# Mutating a nanobody against TorR

The target is TorR, the bacterial TorCAD operon transcriptional regulatory protein, represented by this sequence: MKLTKAEYELLVAFSSHPNVVLSRERILNMLSHRVEAPNDRTIDVLIRRMRSKMEVDPKNPQIFVTVHGEGYMFAGD

The binder is a 114-residue nanobody that starts as: DVQLQESGGGLVQAGGSLRLSCAASGSTNPVTMMGWWRQAPGKEREFVARITTGGRATLADSVKGRFTISIDSAENTLALQMNRLKPEDTAVYYCFANIGTLYWGQGTQVTVSS

Predicted structure:
């Protein structure tokens, strides 16, 4: 599996905080000095890319889970 | 509208046991995973346990060996058996369910007295 730098940094951020609800704002802060010019759209795009690479069914994610009204959670082991 | 209904909370002495239940209803999408968070006063929400409908469970280190999570996928009902309870387990326990996106309930209070 091949990850871009941005995808790698996202994975590191999430895997360091498994099972924790992370808002887009918190994810942006975690990436702000590791990925050039991140924003809310960047987070959603990166999540979609990670799902396409790592989820069995990206339309029904089990690893990068959307938490209604709050953000995302990493449910990986 | 998805509804998550927690039950089984209450007051128990340290060393005691409680069994929490959660029923997910009103969803047109399949439930793929359910679990529990908890939140004590003045603290951030803390992961407790989750289980997939295939039976694969993950528990937080702080509750491993004491708590058991199970799911009846036919009825979309979740149980958390909590044994050897400690005052540190005192919190509001929230059920959550993944139905394409993850929703959570209103919570049930668990209070463990010393």
């Amino acid at each position: 599996m091949k990850l871009t730098k941005a995808e790698y940094e996202l994975l590191v951020a999430f895997s360091s905080h498994p099972n924790v609800v992370l808002s887009r704002e918190r994810i942006l802060n975690m990436l702000s000095h590791r990925v050039e010019a991140p924003n809310d759209r960047t987070i959603d795009v990166l999540i979609r890319r990670m799902r396409s690479k790592m989820e069995v069914d990206p339309k029904n994610p089990q690893i990068f889970v959307t938490v209604h009204g709050e953000g995302y959670m990493f449910a990986g082991d | 509208d998805v509804q998550l209904q927690e039950s089984g909370g209450g007051l128990v002495q340290a060393g005691g046991s409680l069994r929490l239940s959660c029923a997910a209803s009103g969803s047109t999408n399949p439930v793929t995973m359910m679990g529990w968070w908890r939140q004590a006063p003045g603290k951030e929400r803390e992961f407790v346990a989750r289980i997939t409908t295939g039976g694969r469970a993950t528990l937080a280190d702080s509750v491993k060996g004491r708590f058991t999570i199970s799911i009846d996928s036919a009825e979309n009902t979740l149980a958390l058996q909590m044994n050897r309870l400690k005052p540190e387990d005192t919190a509001v326990y929230y059920c959550f369910a993944n139905i394409g996106t993850l929703y959570w309930g209103q919570g049930t209070q668990v209070t463990v007295s010393s």

Residues are numbered sequentially along each chain, without an antibody numbering scheme. The site centres on TorR's strand residues V65, T66, V67, E70 and M73, bordered by loops carrying N19, V21, K59 to Q62, H68 and A75 to D77. Every structure and outcome here is a computational prediction, and none comes from an assay.

Each candidate is made from, and compared with, the best design so far. We call that the reference, and at first it is the starting nanobody.

1. What happens to affinity when T32Y and R56N enter the binder? T32, in CDR1, hydrogen-bonds to and rests against TorR's Q62, while R56, in CDR2, forms a salt bridge with TorR's D77. Predicted affinity falls sharply, and no reliable binding pose emerges. Added bulk or lost charge could be responsible, but the pair cannot tell us which.

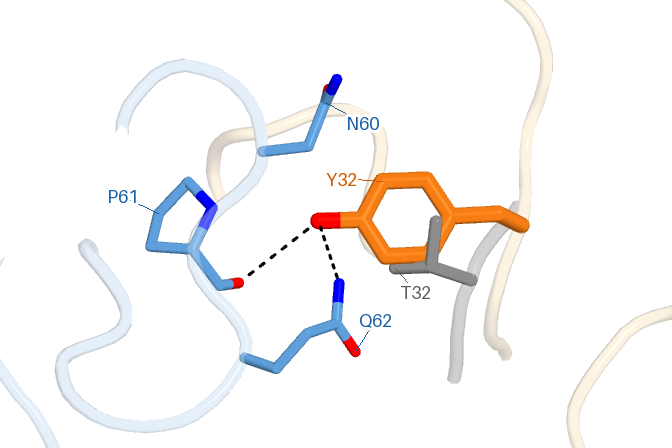
T32Y beside target N60, P61 and Q62, with the old side chain gray, the new one orange and target residues blue. Here and below, any dashes link polar atoms that lie close in one sampled model; the text goes by what most predictions agree on, which may be fewer bonds.

2. Is binding impaired by R56K, which changes the positive group paired with TorR's D77? No, it is predicted to be about the same, so the reference stays. Lysine also makes the salt bridge, suggesting that either positive side chain can serve here.

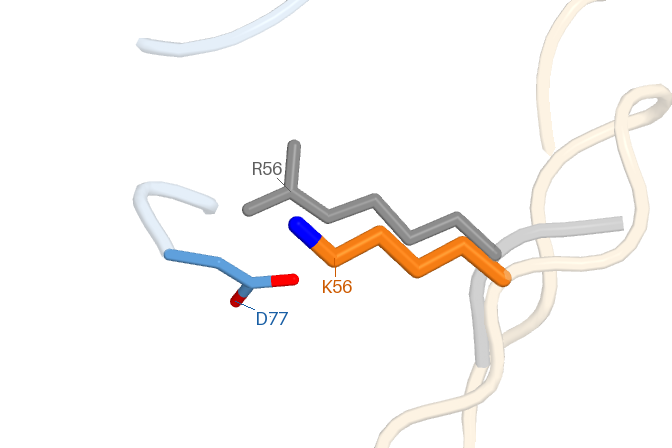
R56K beside target D77.

3. Does T32D, which puts an acid in place of the threonine touching TorR's Q62, retain, exceed or fall short of the reference's binding? It falls far short in the prediction, with no convincing pose. A charged group may be costly to draw out of water at this spot.

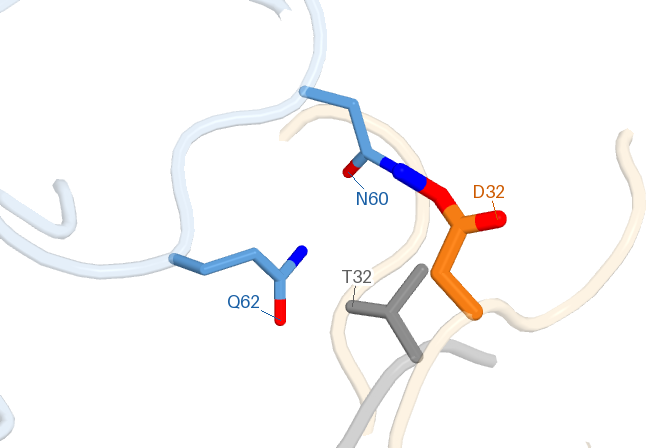
T32D with target N60 and Q62.

4. How does affinity respond to G100W, at a CDR3 glycine that only grazes TorR's N60 and P61? Computed affinity drops steeply. The tryptophan lies against N60, but the binder loses T32's hydrogen bond to Q62, along with L102's backbone bond and Y103's packing to target H68. Fitting the large ring probably displaces the loop.

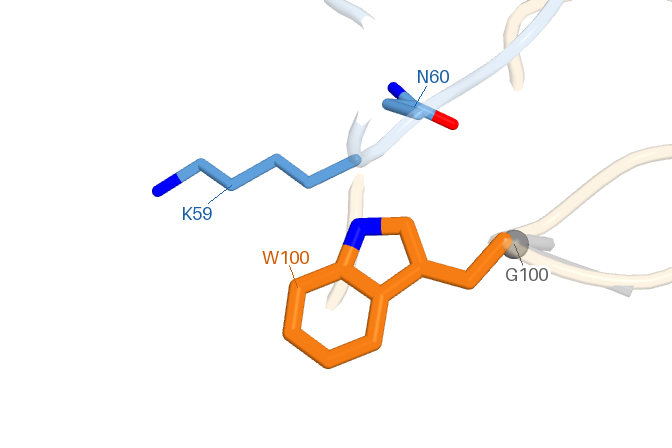
G100W near target K59 and N60.

5. Do T32L and R56Y, replacing the binder's partners for target Q62 and D77, impair binding? Yes, severely, according to the model, which cannot place this candidate with confidence. The pair removes a hydroxyl and a positive charge, and their effects cannot be separated.

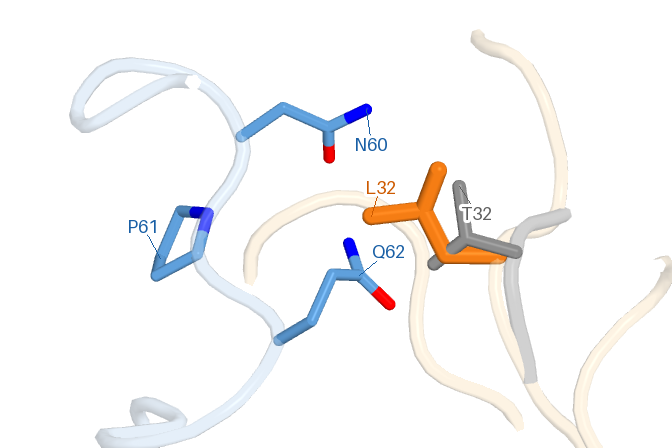
T32L laid onto the reference pose, with target N60, P61 and Q62.

6. Does L102N match, beat or trail the reference? L102, in CDR3, nestles against TorR's V65 and V67, while its backbone hydrogen-bonds to the backbones of T66 and H68. Predicted binding trails by a wide margin, without a dependable pose. A polar amide is probably a poor neighbour for two oily valines.

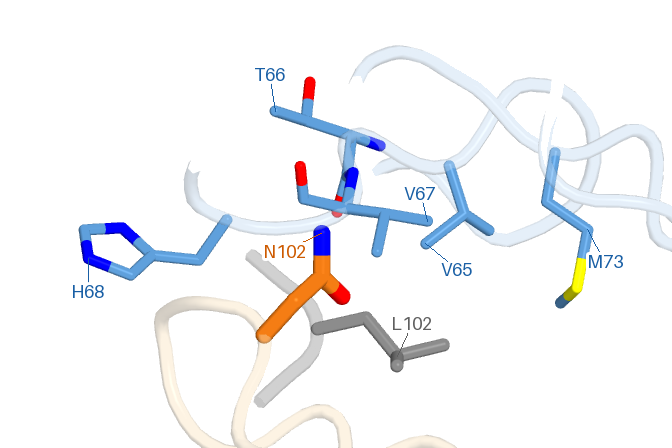
L102N laid onto the reference pose, with target V65, T66, V67, H68 and M73.

7. What does N98S do to affinity, given that this CDR3 asparagine hydrogen-bonds to the backbone of TorR's P61? Modelled affinity falls. Serine only brushes target V65, and the binder's T32 loses both its bond and its packing with Q62. The shorter side chain seems unable to reach P61, which may unsettle nearby contacts.

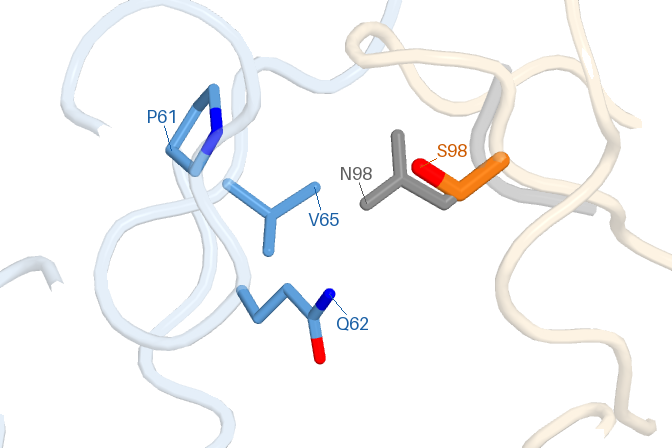
N98S with target P61, Q62 and V65.

8. Is binding weakened by N98A, at the same partner of TorR's P61? Yes, the predicted loss is large, and the pose is uncertain. Alanine's side chain cannot hydrogen-bond, so the missing link to P61 is a plausible cause.

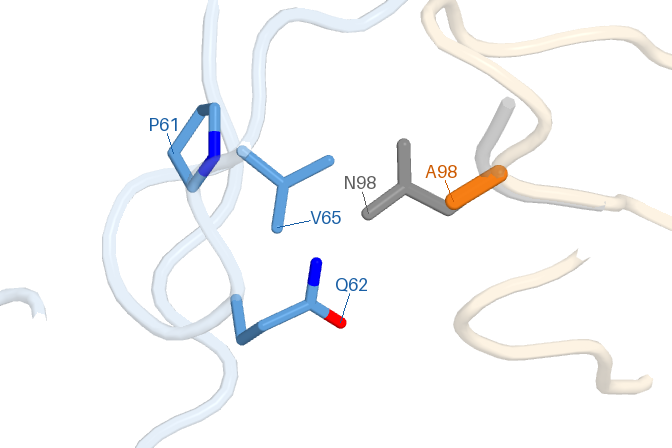
N98A laid onto the reference pose, with target P61, Q62 and V65.

9. Where does N98E, with an acid replacing the amide bonded to target P61, stand against the reference? Its computed binding falls far short, and no trustworthy pose appears. A proline backbone can only accept a hydrogen bond, and charged glutamate cannot donate one, which likely makes them a poor match.

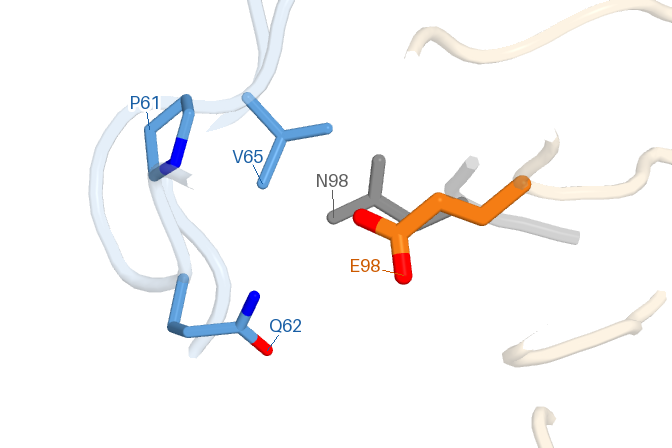
N98E beside target P61, Q62 and V65.

10. What happens to affinity with R50W? This CDR2 arginine hydrogen-bonds to TorR's N19 and the A75 backbone, leans on A75 and forms a salt bridge with D77. Predicted affinity plunges, leaving no well-defined complex. A rigid, neutral ring presumably cannot reproduce arginine's network of polar contacts.

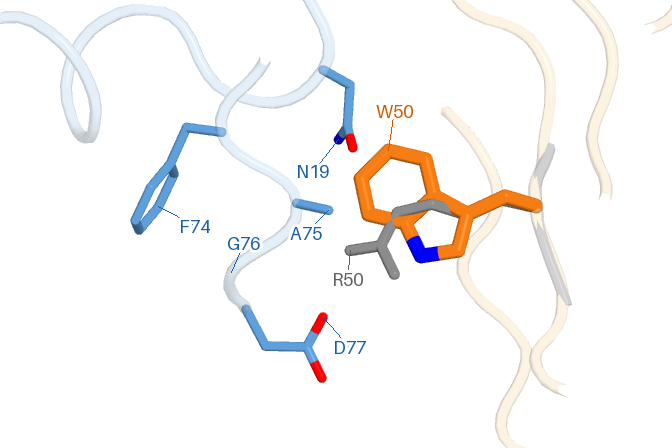
R50W laid onto the reference pose, with target N19, F74, A75, G76 and D77.

11. Is binding impaired by combining R50S and L102N? The arginine engages target N19, A75 and D77, and the leucine lies along target V65 to H68. Yes, it is predicted to be much weaker, with no reliable pose. L102N is already very damaging alone, so this says little about serine at position 50.

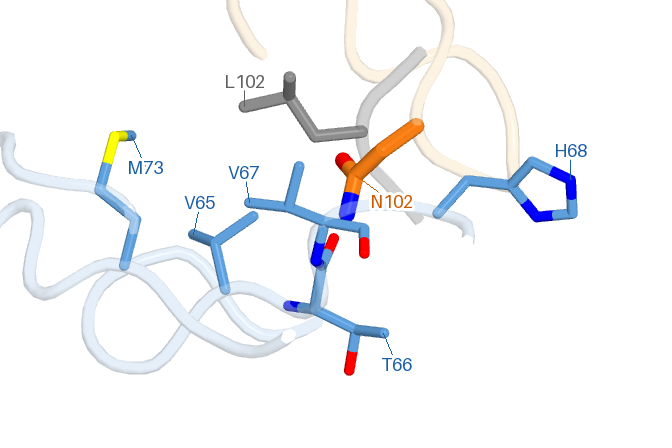
L102N from this pair, laid onto the reference pose, with target V65, T66, V67, H68 and M73.

12. Does T58I, at a CDR2 threonine hydrogen-bonded to TorR's D77, retain, exceed or fall short of the reference's binding? It exceeds it in the prediction and becomes the new reference. Isoleucine hardly reaches D77, but the binder's framework residue W37 gains a hydrogen bond to the backbone of target N19. The binder may settle a little differently, though the contacts at position 58 do not themselves explain the gain.

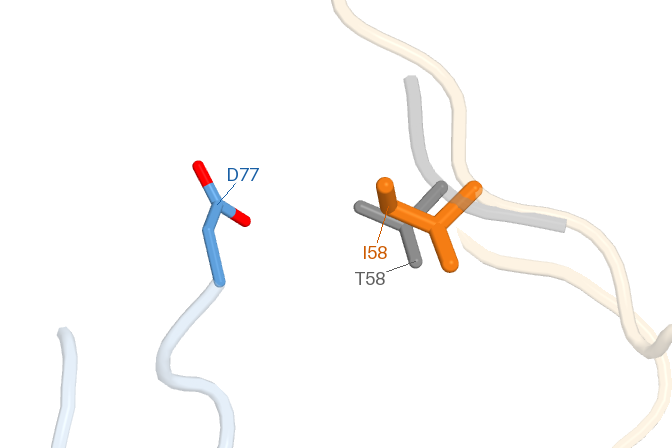
T58I beside target D77.

13. How does affinity change with M33F, at a CDR1 methionine that just skims TorR's M73? Computed affinity rises, and M33F joins T58I in the reference. Phenylalanine sits against target Q62, V65, M73 and A75, while the binder's T32 gives up its hydrogen bond to Q62. Covering this largely nonpolar patch with a broad ring appears to outweigh that loss.

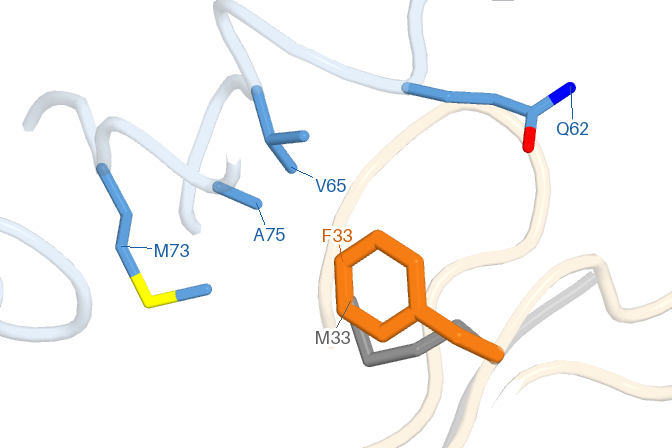
M33F with target Q62, V65, M73 and A75.

14. Does binding suffer when F33V replaces the ring lying on target Q62, V65, M73 and A75? Yes, modelled binding suffers badly, and no clear pose is found. Valine is shorter than both phenylalanine and methionine, and probably leaves a gap.

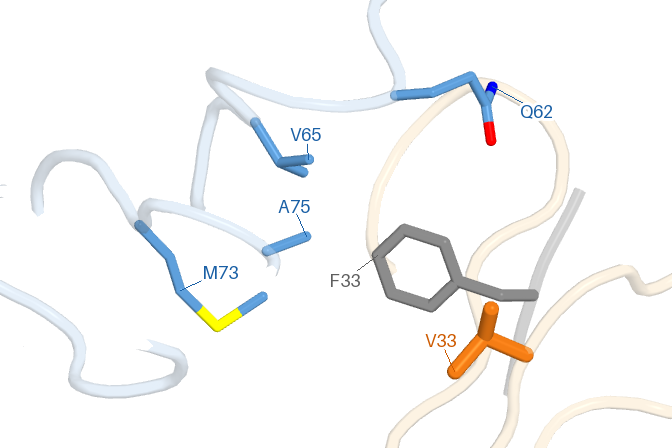
F33V with target Q62, V65, M73 and A75.

15. Do T32S and R56N together match, beat or trail the reference? T32 now simply rests against TorR's Q62, and R56 still pairs with D77. Predicted binding trails far behind. Serine hydrogen-bonds to Q62, but asparagine finds no lasting target contact, and the binder's F33 loses its packing with Q62. The missing salt bridge is a reasonable suspect, although neither mutation is tested alone.

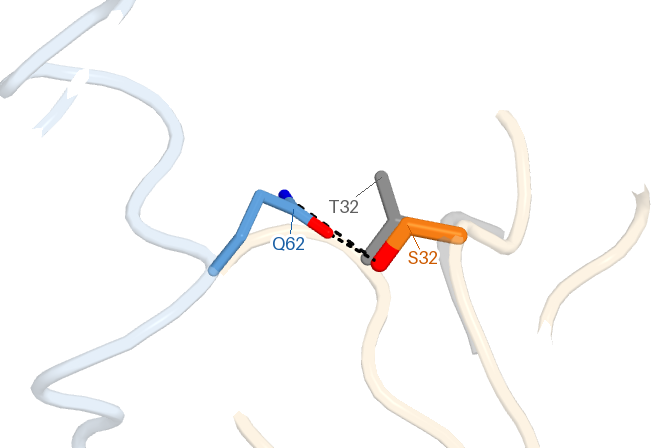
T32S beside target Q62.

16. What happens to affinity when T32P replaces the threonine resting on TorR's Q62? It falls heavily in the model, which finds no credible pose. Proline restricts the backbone and removes its amide hydrogen, so it may distort CDR1.

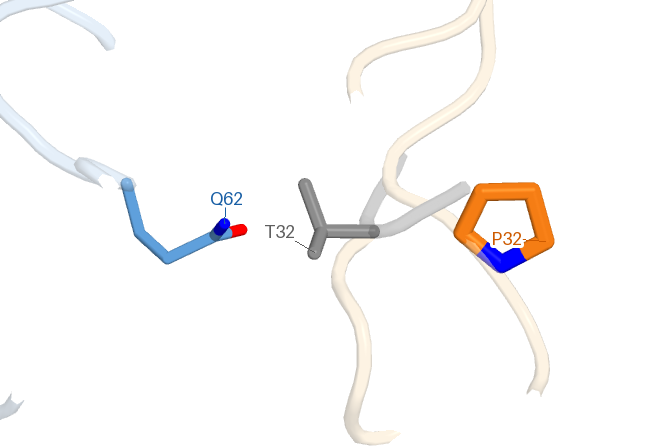
T32P beside target Q62.

17. Is binding impaired by T32I with L102A? T32 touches target Q62, while L102 now contacts target V65, V67 and M73 and makes backbone bonds with T66 and H68. Not at all: predicted binding is enhanced, and both mutations enter the reference. I32 reaches N60 as well as Q62, and A102 keeps the backbone bonds and the V67 contact. Elsewhere in the binder, F96 gains packing against V67 and M73, W37 trades its contact with V21 for packing on N19, and F33 lets go of Q62 and M73. The smaller alanine may make room for F96, but neither mutation can be credited separately.

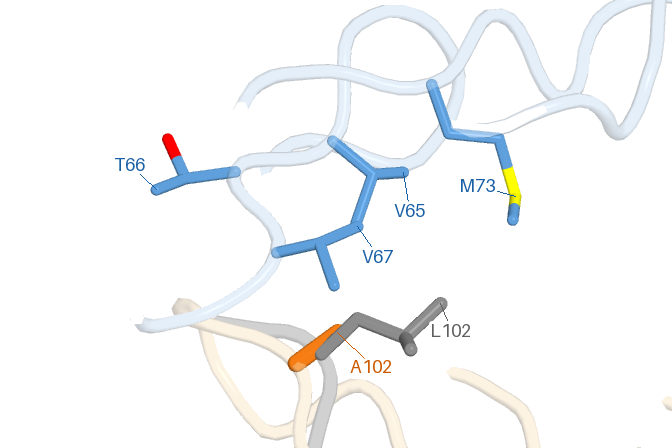
L102A with target V65, T66, V67 and M73.

The best design carries T32I, M33F, T58I and L102A. Its interface is modelled with confidence, and it is predicted to bind far better than the starting nanobody. Its sequence is: DVQLQESGGGLVQAGGSLRLSCAASGSTNPVIFMGWWRQAPGKEREFVARITTGGRAILADSVKGRFTISIDSAENTLALQMNRLKPEDTAVYYCFANIGTAYWGQGTQVTVSS

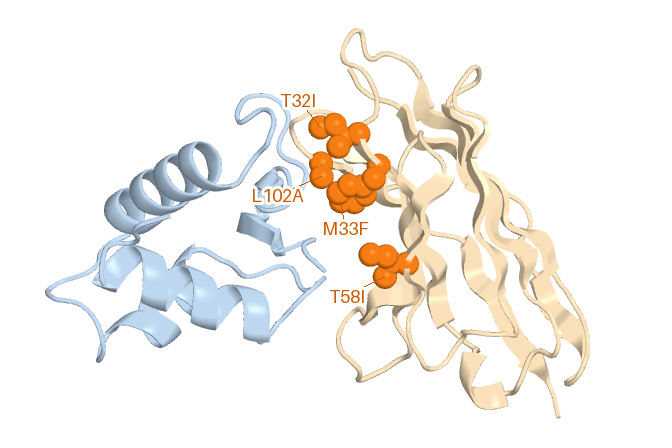
The whole final complex, with the target pale blue, the binder pale orange and side chains that differ from the start as orange spheres.

So what does TorR want from a binder? Over its V65, V67, M73 and A75, the predictions favor nonpolar cover, supplied by the binder's F33, F96, W37 and W104. They also favor backbone pairing between binder position 102 and target T66 and H68. Leucine supports that pairing, as does alanine alongside I32, whereas asparagine fares poorly.

Around this core, the predictions favor specific polar partners on the binder: asparagine at 98 for the P61 backbone, arginine at 50 for N19 and A75 to D77, and probably arginine or lysine at 56 for D77. Some hydrogen bonds look dispensable, since isoleucine is preferred to threonine at 58. At 32, threonine and isoleucine, both branched close to the backbone, appear in the favored designs.

The changes to avoid, by these predictions, are aspartate or proline at 32, valine at 33, tryptophan at 50 or 100, asparagine at 102, and serine, alanine or glutamate at 98.